Our target is the human protein Hikeshi, with this sequence: MFGCLVAGRLVQTAAQQVAEDKFVFDLPDYESINHVVVFMLGTIPFPEGMGGSVYFSYPDSNGMPVWQLLGFVTNGKPSAIFKISGLKSGEGSQHPFGAMNIVRTPSVAQIGISVELLDSMAQQTPVGNAAVSSVDSFTQFTQKMLDNFYNFASSFAVSQAQMTPSPSEMFIPANVVLKWYENFQRRLAQNPLFW

We start from an 83-residue minibinder: SVEELAEEIRLALEYVQRIYEYAKKLLEQGDVEKALRRLQLAYKWAKIALERAQELGLTELIEEAQELIQQIEELMEKIRESQ

The predicted pose of the binder on its target:
């Protein structure tokens, strides 16, 4: 059904059901997160005429959750990238997740998905600057992910003079990683909609 | 992989089961309108899960989905008979 992705972290695919129509992903160490991707996995869509309102929740100075409406995912737009870096001290939104008197760990936020009628969703207003254009957002996210991969892989490169021969070991020349990076980056620049 | 698709279907059926149980509690409290809305959601997702399980030939998940659908249909019929 739902997926949640943060750059440099494992994809979360098992949302916690907190109500019959409400689903949550935990975001530990949320203060280090700038963007989050919320998407439909693709096997189980929303029922006809329904979609998902996407919320971000962080604990305030008293440990109480503050919820903010980020935007929407639907069968017609099954993925979205949300910027959360500017929302960590913002005003709360009206939300359907109910008040819980449980003090949360200060470093853990949540992404909430509320399954609703499309007509009800059309009447909701997300917080400003949370939603990013899907084309531009995917390009920017992809570029940052590619930069991170290249920098990570390059840190393990060894010169041929430093290698110890072993018949059971295989090595990847560092220029293969660079060639892959440059080729992928060029393709993305030529067609940002290739995704 | 088929295993990942099966896990997604299984998780969806777990969500449907919890919706069904909550709808039964709402009926015990006399909240028929809220219960019916929950059962309609559960029914729609259970039918989708069945369809996906059939496309993949996942016999155990087909049987689980069919059992849930039957339970949901029976409960919705009881509501209609009581109105």
């Amino acid at each position: 059904m739902f997926g949640c992705l943060v750059a440099g972290r494992l994809v979360q695919t098992a949302a916690q059901q907190v109500a019959e129509d409400k689903f949550v992903f935990d975001l530990p160490d949320y203060e280090s997160i700038n963007h989050v991707v919320v998407f439909m996995l693709g096997t189980i869509p929303f029922p006809e005429g329904m979609g998902g309102s996407v919320y971000f929740s962080y604990p305030d100075s008293n440990g109480m959750p503050v919820w903010q409406l980020l935007g929407f995912v639907t069968n017609g737009k099954p993925s979205a990238i949300f910027k959360i870096s500017g929302l960590k001290s913002g005003e709360g939104s009206q939300h359907p997740f109910g008040a819980m008197n449980i003090v949360r760990t200060p470093s853990v936020a949540q992404i909430g998905i509320s399954v609703e009628l499309l007509d009800s969703m059309a009447q909701q207003t997300p917080v400003g600057n949370a939603a990013v254009s899907s084309v531009d957002s995917f390009t920017q996210f992809t570029q940052k992910m590619l930069d991170n991969f290249y920098n990570f892989a390059s840190s393990f490169a060894v010169s041929q003079a430093q290698m110890t021969p072993s018949p059971s070991e295989m090595f990847i020349p560092a220029n293969v990683v660079l060639k892959w990076y440059e080729n992928f980056q060029r393709r993305l620049a030529q067609n940002p909609l290739f995704w | 992989s088929v295993e990942e698709l099966a896990e997604e279907i299984r998780l969806a059926l777990e969500y449907v089961q919890r919706i069904y149980e909550y709808a039964k509690k709402l009926l015990e409290q006399g909240d028929v309108e809220k219960a019916l809305r929950r059962l309609q959601l559960a029914y729609k997702w259970a039918k989708i899960a069945l369809e996906r399980a059939q496309e993949l030939g996942l016999t155990e998940l087909i049987e689980e989905a069919q059992e849930l659908i039957q339970q949901i249909e029976e409960l919705m019929e009881k509501i209609r008979e009581s109105q």

The site is mostly loops, with a few strand residues. The target's Met1, Phe23, Ile44, Pro47 and Val115 offer a nonpolar surface, which the binder meets with Ala12 and Tyr15 from helix 1 and Trp45 and Ile48 from helix 2. The target's Thr43 offers hydrogen bonds, and its Glu20, in another loop, presents a negative charge.

All the structures and binding effects here are computed, and would take experiments to confirm. Each design is built on the best one so far, which we call the parent sequence.

We begin with Tyr22→Arg and Glu51→Leu. The binder's Tyr22, in helix 1, rests against the target's Glu20, while Glu51, in helix 2, has no lasting contact with the target. Set against the parent sequence, this variant is predicted to bind slightly less well, and we leave it aside. Arg22 only grazes Glu20 and Leu51 finds no partner, so we cannot yet tell which change is responsible.

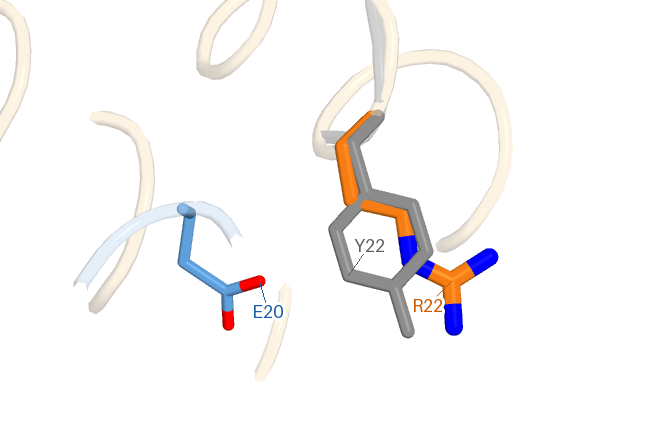
Tyr22→Arg beside the target's Glu20, with the old binder laid onto the new pose, the old side chain gray, the new one orange and the target residue blue. In every panel, a dashed line is a polar contact in that particular model; only those that persist from model to model count as bonds in the text.

Now we pair Tyr22→Arg with Glu51→Tyr, again replacing the ring that lies on Glu20 and a glutamate outside the interface. The computed effect on binding is slightly unfavorable, and the parent sequence stands. Neither new side chain holds a contact with the target, so an aromatic ring at position 51 seems to offer no more than leucine does.

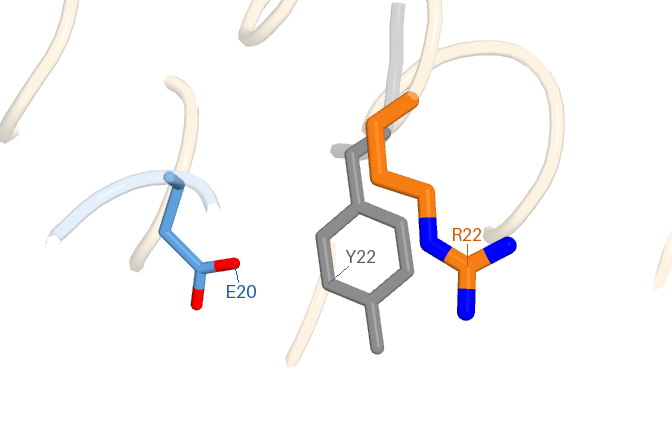
Tyr22→Arg, shown with the target's Glu20.

Next comes Tyr22→Arg alone, taking the same ring away from Glu20. In the modelled complex this is a slightly affinity-enhancing change, and it enters the parent sequence. Arg22 makes no steady contact, and the binder's Arg52 loses its packing on the target's Ile44, so the contacts do not explain the gain. The comparison does suggest that replacing Glu51 carries a small cost.

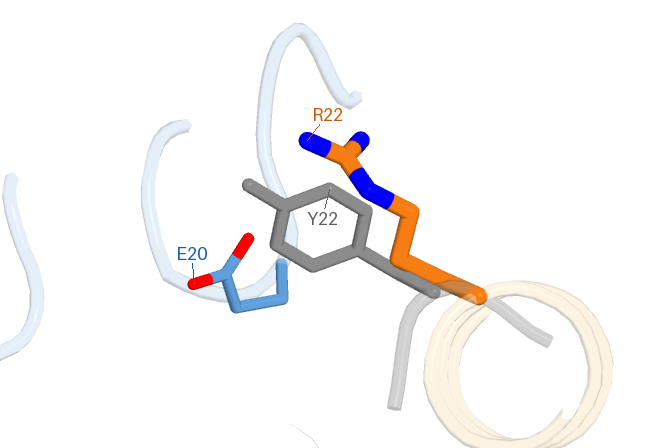
The single change Tyr22→Arg near the target's Glu20.

Glu14→Gln removes a charge from a helix 1 position with no regular partner on the target. Predicted binding strength is about level with the parent sequence, so we keep Glu14. The glutamine has no partner either, which probably accounts for the indifference, although the binder's Ala12 slips off the target's Met1.

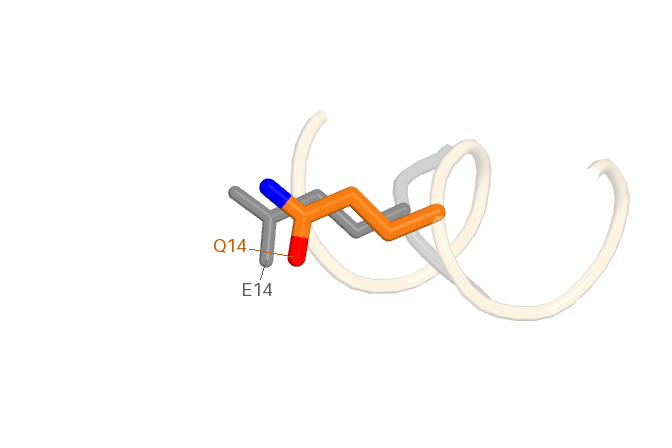
Glu14→Gln, with no target residue near enough to draw.

The next design combines Leu5→His, Ile48→Tyr and Ala49→Asn. In helix 1, Leu5 brushes the target's Thr43. In helix 2, Ile48 sits on the target's Ile44 and Pro45, and Ala49 just reaches Ile44. This sequence is predicted to bind far more loosely, and we drop it. It has no reliable pose from which to read new contacts. Bulkier, more polar side chains may fit poorly against this largely nonpolar loop, but we cannot single out one change.

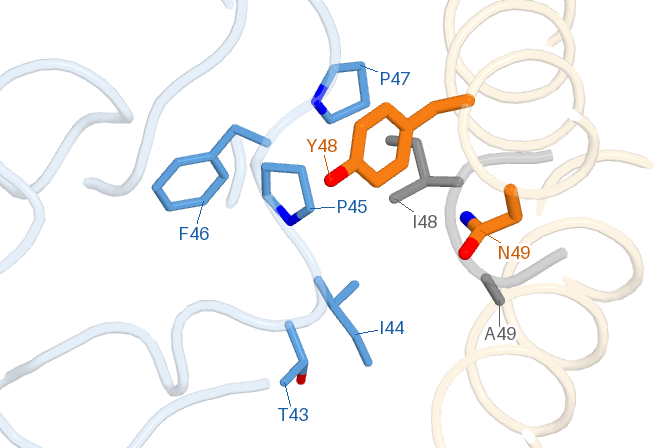
Ile48→Tyr and Ala49→Asn along the target loop from Thr43 to Pro47.

Consider now Leu11→Arg, Tyr15→Trp and Arg38→Ala. In helix 1, Leu11 touches the target's Ala14, while Tyr15 nestles against Met1, Gln17 and Phe23 and hydrogen-bonds to the backbone of the target's Ala15. Arg38, in helix 2, packs against Glu20 and forms a salt bridge with it. For this binder, the modelled association is disfavored relative to the parent sequence, which we retain.

Arg11 keeps the Ala14 contact and adds a hydrogen bond to the backbone of the target's Thr13, and Ala38 touches Glu20 without the salt bridge. Trp15 keeps the tyrosine's neighbors but, having no hydroxyl, loses the bond to Ala15. Among other shifts, the binder's Trp45 gains contact with Ile44 but loses Phe23 and its hydrogen bond to the Pro45 backbone. The larger ring at position 15 may be unsettling both aromatic residues.

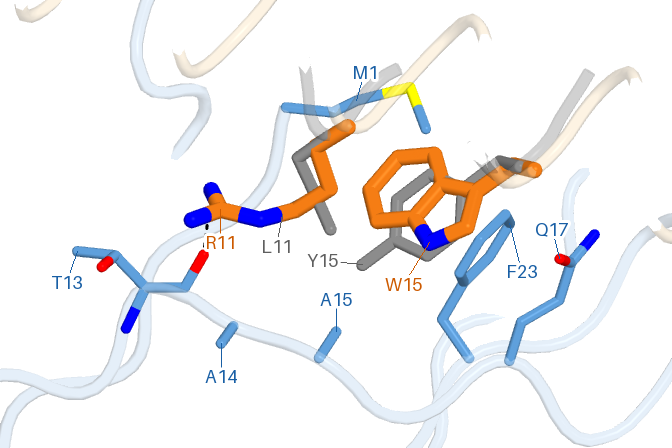
Tyr15→Trp and Leu11→Arg among the target's Met1, Thr13, Ala14, Ala15, Gln17 and Phe23.

We then take Leu11→Arg and Arg38→Ala with Arg52→Gln. Leu11 and Arg38 meet Ala14 and Glu20 as before, and Arg52, in helix 2, lies against Thr43 and hydrogen-bonds to its backbone. Compared with the parent sequence, this variant has far superior predicted binding, and all three changes go forward.

Arg11 again bonds to the Thr13 backbone, Ala38 stays on Glu20, and Gln52 packs against Thr43 and Ile44 without the hydrogen bond. The binder's Leu41 also reaches the target's Asp21, as it does in the previous design. The new backbone bond may be worth more than the lost salt bridge, though no change is isolated here. Since the two designs share Arg11 and Ala38, Trp15 looks more suspect for the earlier loss.

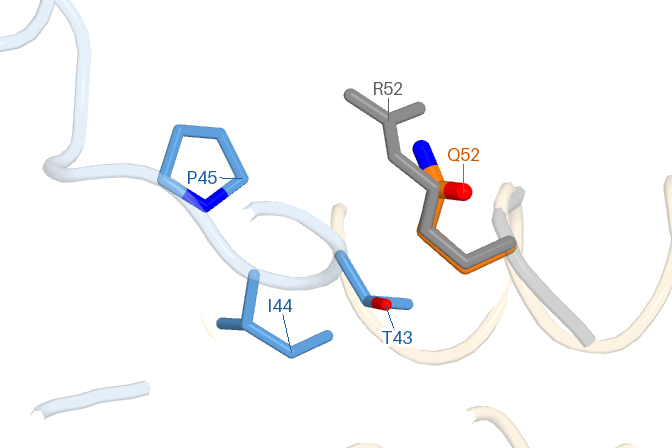
Arg52→Gln beside the target's Thr43, Ile44 and Pro45.

Our next changes are Arg22→His and Gln52→Arg. At this point Arg22 only skims Glu20, and Gln52 rests on Thr43 and Ile44. The computed effect on binding is roughly neutral, so neither is kept. His22 also skims Glu20, while Arg52 keeps both neighbors and regains the bond to the Thr43 backbone. Unless the two changes cancel, Gln52 is probably not the main source of the preceding gain.

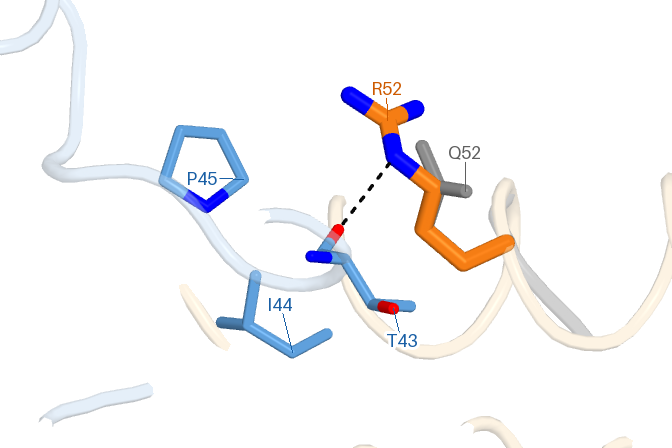
Gln52→Arg with the target's Thr43, Ile44 and Pro45.

Here Ile19→His accompanies Gln52→Arg. Ile19, in helix 1, leans on the target's Glu20, and Gln52 on Thr43 and Ile44. Together they are predicted to reduce affinity greatly, and the parent sequence stays. The binder cannot be placed on the target with confidence. Because Arg52 is tolerated in other designs, His19 is the likelier cause, perhaps because a polar ring cannot reproduce the packing of a branched aliphatic side chain.

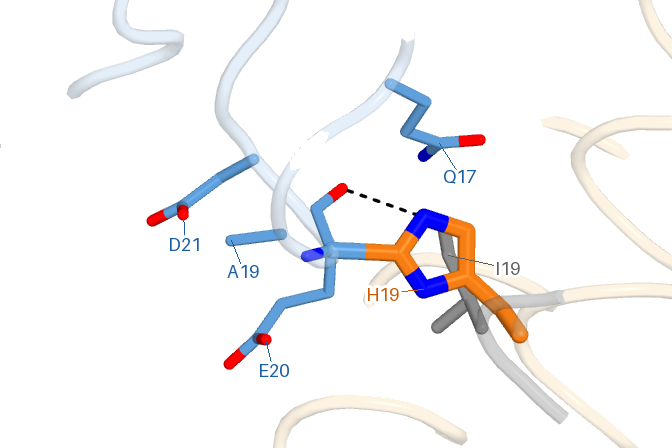
Ile19→His near the target's Gln17, Ala19, Glu20 and Asp21.

Another design joins Lys47→Arg to Gln52→Arg. Lys47, in helix 2, has no stable target contact, while Gln52 has its two loop neighbors. Expected binding strength is about level with the parent sequence, which we keep. Arg47 finds no partner, and Arg52 trades the Ile44 contact for the Thr43 backbone bond, apparently an even exchange.

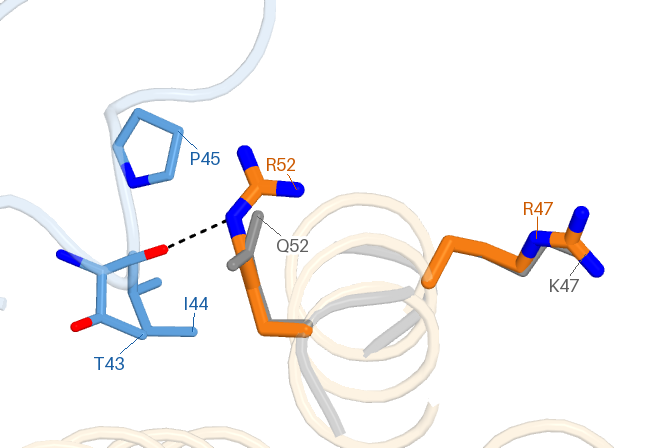
Gln52→Arg and Lys47→Arg, with the target's Thr43, Ile44 and Pro45.

We turn to Leu5→Arg and Leu26→Arg, near opposite ends of helix 1. Leu5 hardly reaches Thr43, and Leu26 has no consistent contact. The sequence containing both changes is predicted to bind more tightly, and it becomes the parent sequence. Arg5 settles against Thr43, Arg26 forms a salt bridge with Glu20, and Arg22 now packs on that glutamate too. Giving Glu20 a positive partner again is a plausible reason, although the changes arrive together.

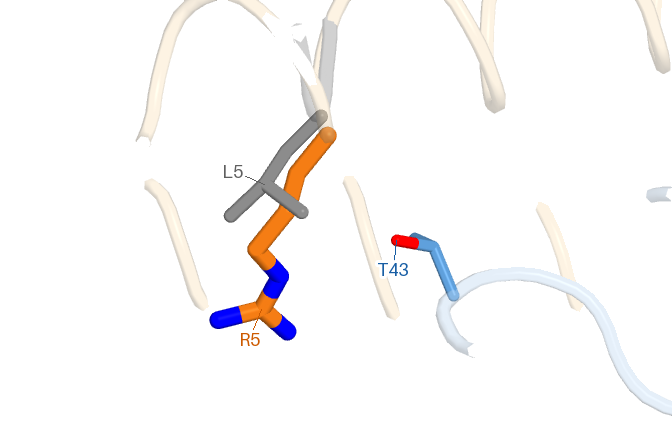
Leu5→Arg next to the target's Thr43.

With Arg22→Lys we replace a side chain that now lies against the target's Ala19 and Glu20. The modelled association is on par with that of the parent sequence, so Arg22 stays. Lys22 gives up Ala19 but packs against Glu20 and makes a salt bridge to it. With Arg26 already there, another charged partner may add little.

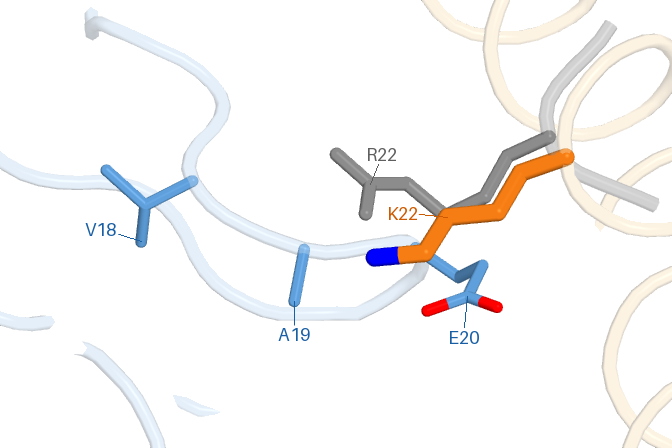
Arg22→Lys beside the target's Val18, Ala19 and Glu20.

Ile9→Gln alters a helix 1 residue that rests on the target's Thr43. Set against the parent sequence, its computed binding is far inferior, and we keep Ile9. Gln9 still touches Thr43 and even hydrogen-bonds to its backbone, and a few contacts appear elsewhere. But the binder's Glu8 loses its bonds to the backbones of Met1 and Thr43, along with its packing on the target's Leu41. The glutamine may be displacing its neighbor, gaining a bond at the expense of a more valuable network.

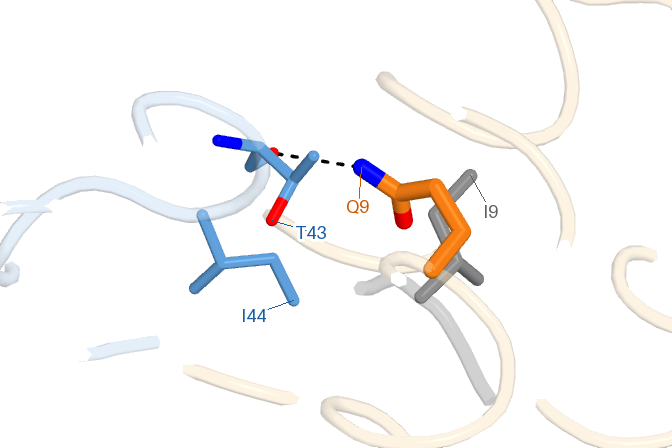
Ile9→Gln with the target's Thr43 and Ile44.

Now take Glu4→Tyr, Arg5→Leu and Gln52→Arg. Glu4, in helix 1, has no lasting contact, Arg5 lies on Thr43, and Gln52 on Thr43 and Ile44. The predicted effect on binding is about neutral, leaving the parent sequence in place. Tyr4 engages nothing steadily, Leu5 merely grazes Thr43, Arg52 bonds to its backbone, and Glu8 gains packing on Met1 and Ile44. Since Arg5 seems dispensable here, Arg26 may be the more useful of that earlier pair, though the other changes could mask a loss.

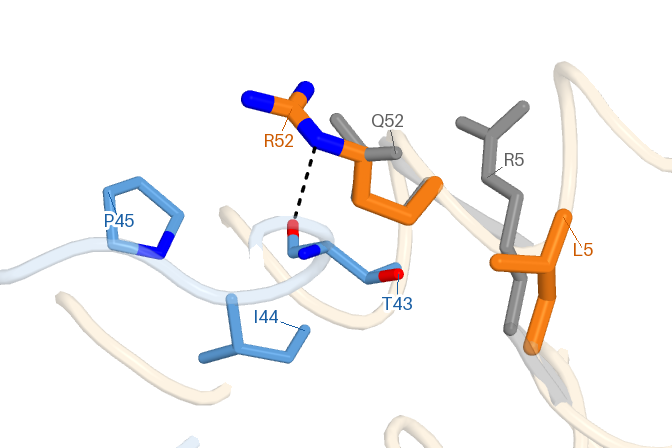
Gln52→Arg and Arg5→Leu around the target's Thr43, Ile44 and Pro45.

The best design overall therefore carries Leu5→Arg, Leu11→Arg, Tyr22→Arg, Leu26→Arg, Arg38→Ala and Arg52→Gln. It is predicted to bind far better than the starting design, with a confidently modelled interface. Here is its sequence: SVEERAEEIRRALEYVQRIYERAKKRLEQGDVEKALRALQLAYKWAKIALEQAQELGLTELIEEAQELIQQIEELMEKIRESQ

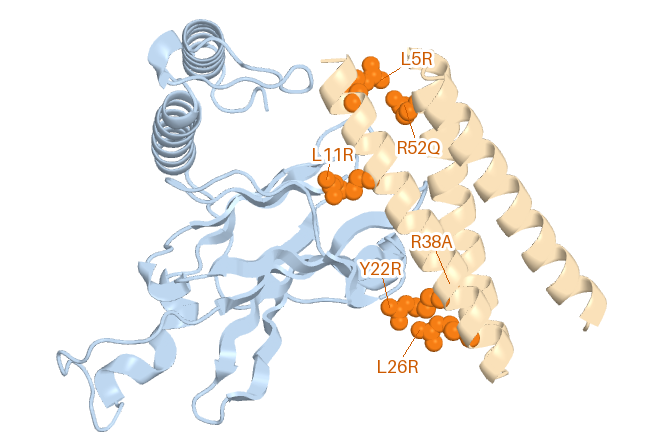
The whole final complex, with the target pale blue, the binder pale orange and the side chains that differ from the start as orange spheres.

So what does Hikeshi want from a binder? The predictions favor an aromatic center, with Tyr15 and Trp45 covering the target's Met1 and Phe23 while each hydrogen-bonds to the target backbone. Around it they favor aliphatic packing, from Ala12 and Ile48 on the target's Ile44, Ile9 on Thr43 and Ile19 on Glu20. Among polar contacts, they favor Glu8 bonded to the Met1 and Thr43 backbones, Arg11 reaching Thr13 in combination with a small Ala38, and a positive partner for Glu20 such as Arg26.

Binder position 52 appears to accept glutamine or arginine, and position 22 arginine or lysine. The predictions argue against glutamine at position 9 and, mildly, against replacing Glu51 with leucine or tyrosine. Less certainly, because these changes come in groups, they also disfavor tryptophan at 15, histidine at 19, and larger, more polar residues at 48 and 49. An added hydrogen bond or salt bridge is no guarantee of better predicted binding, so always check what happens to its neighbors.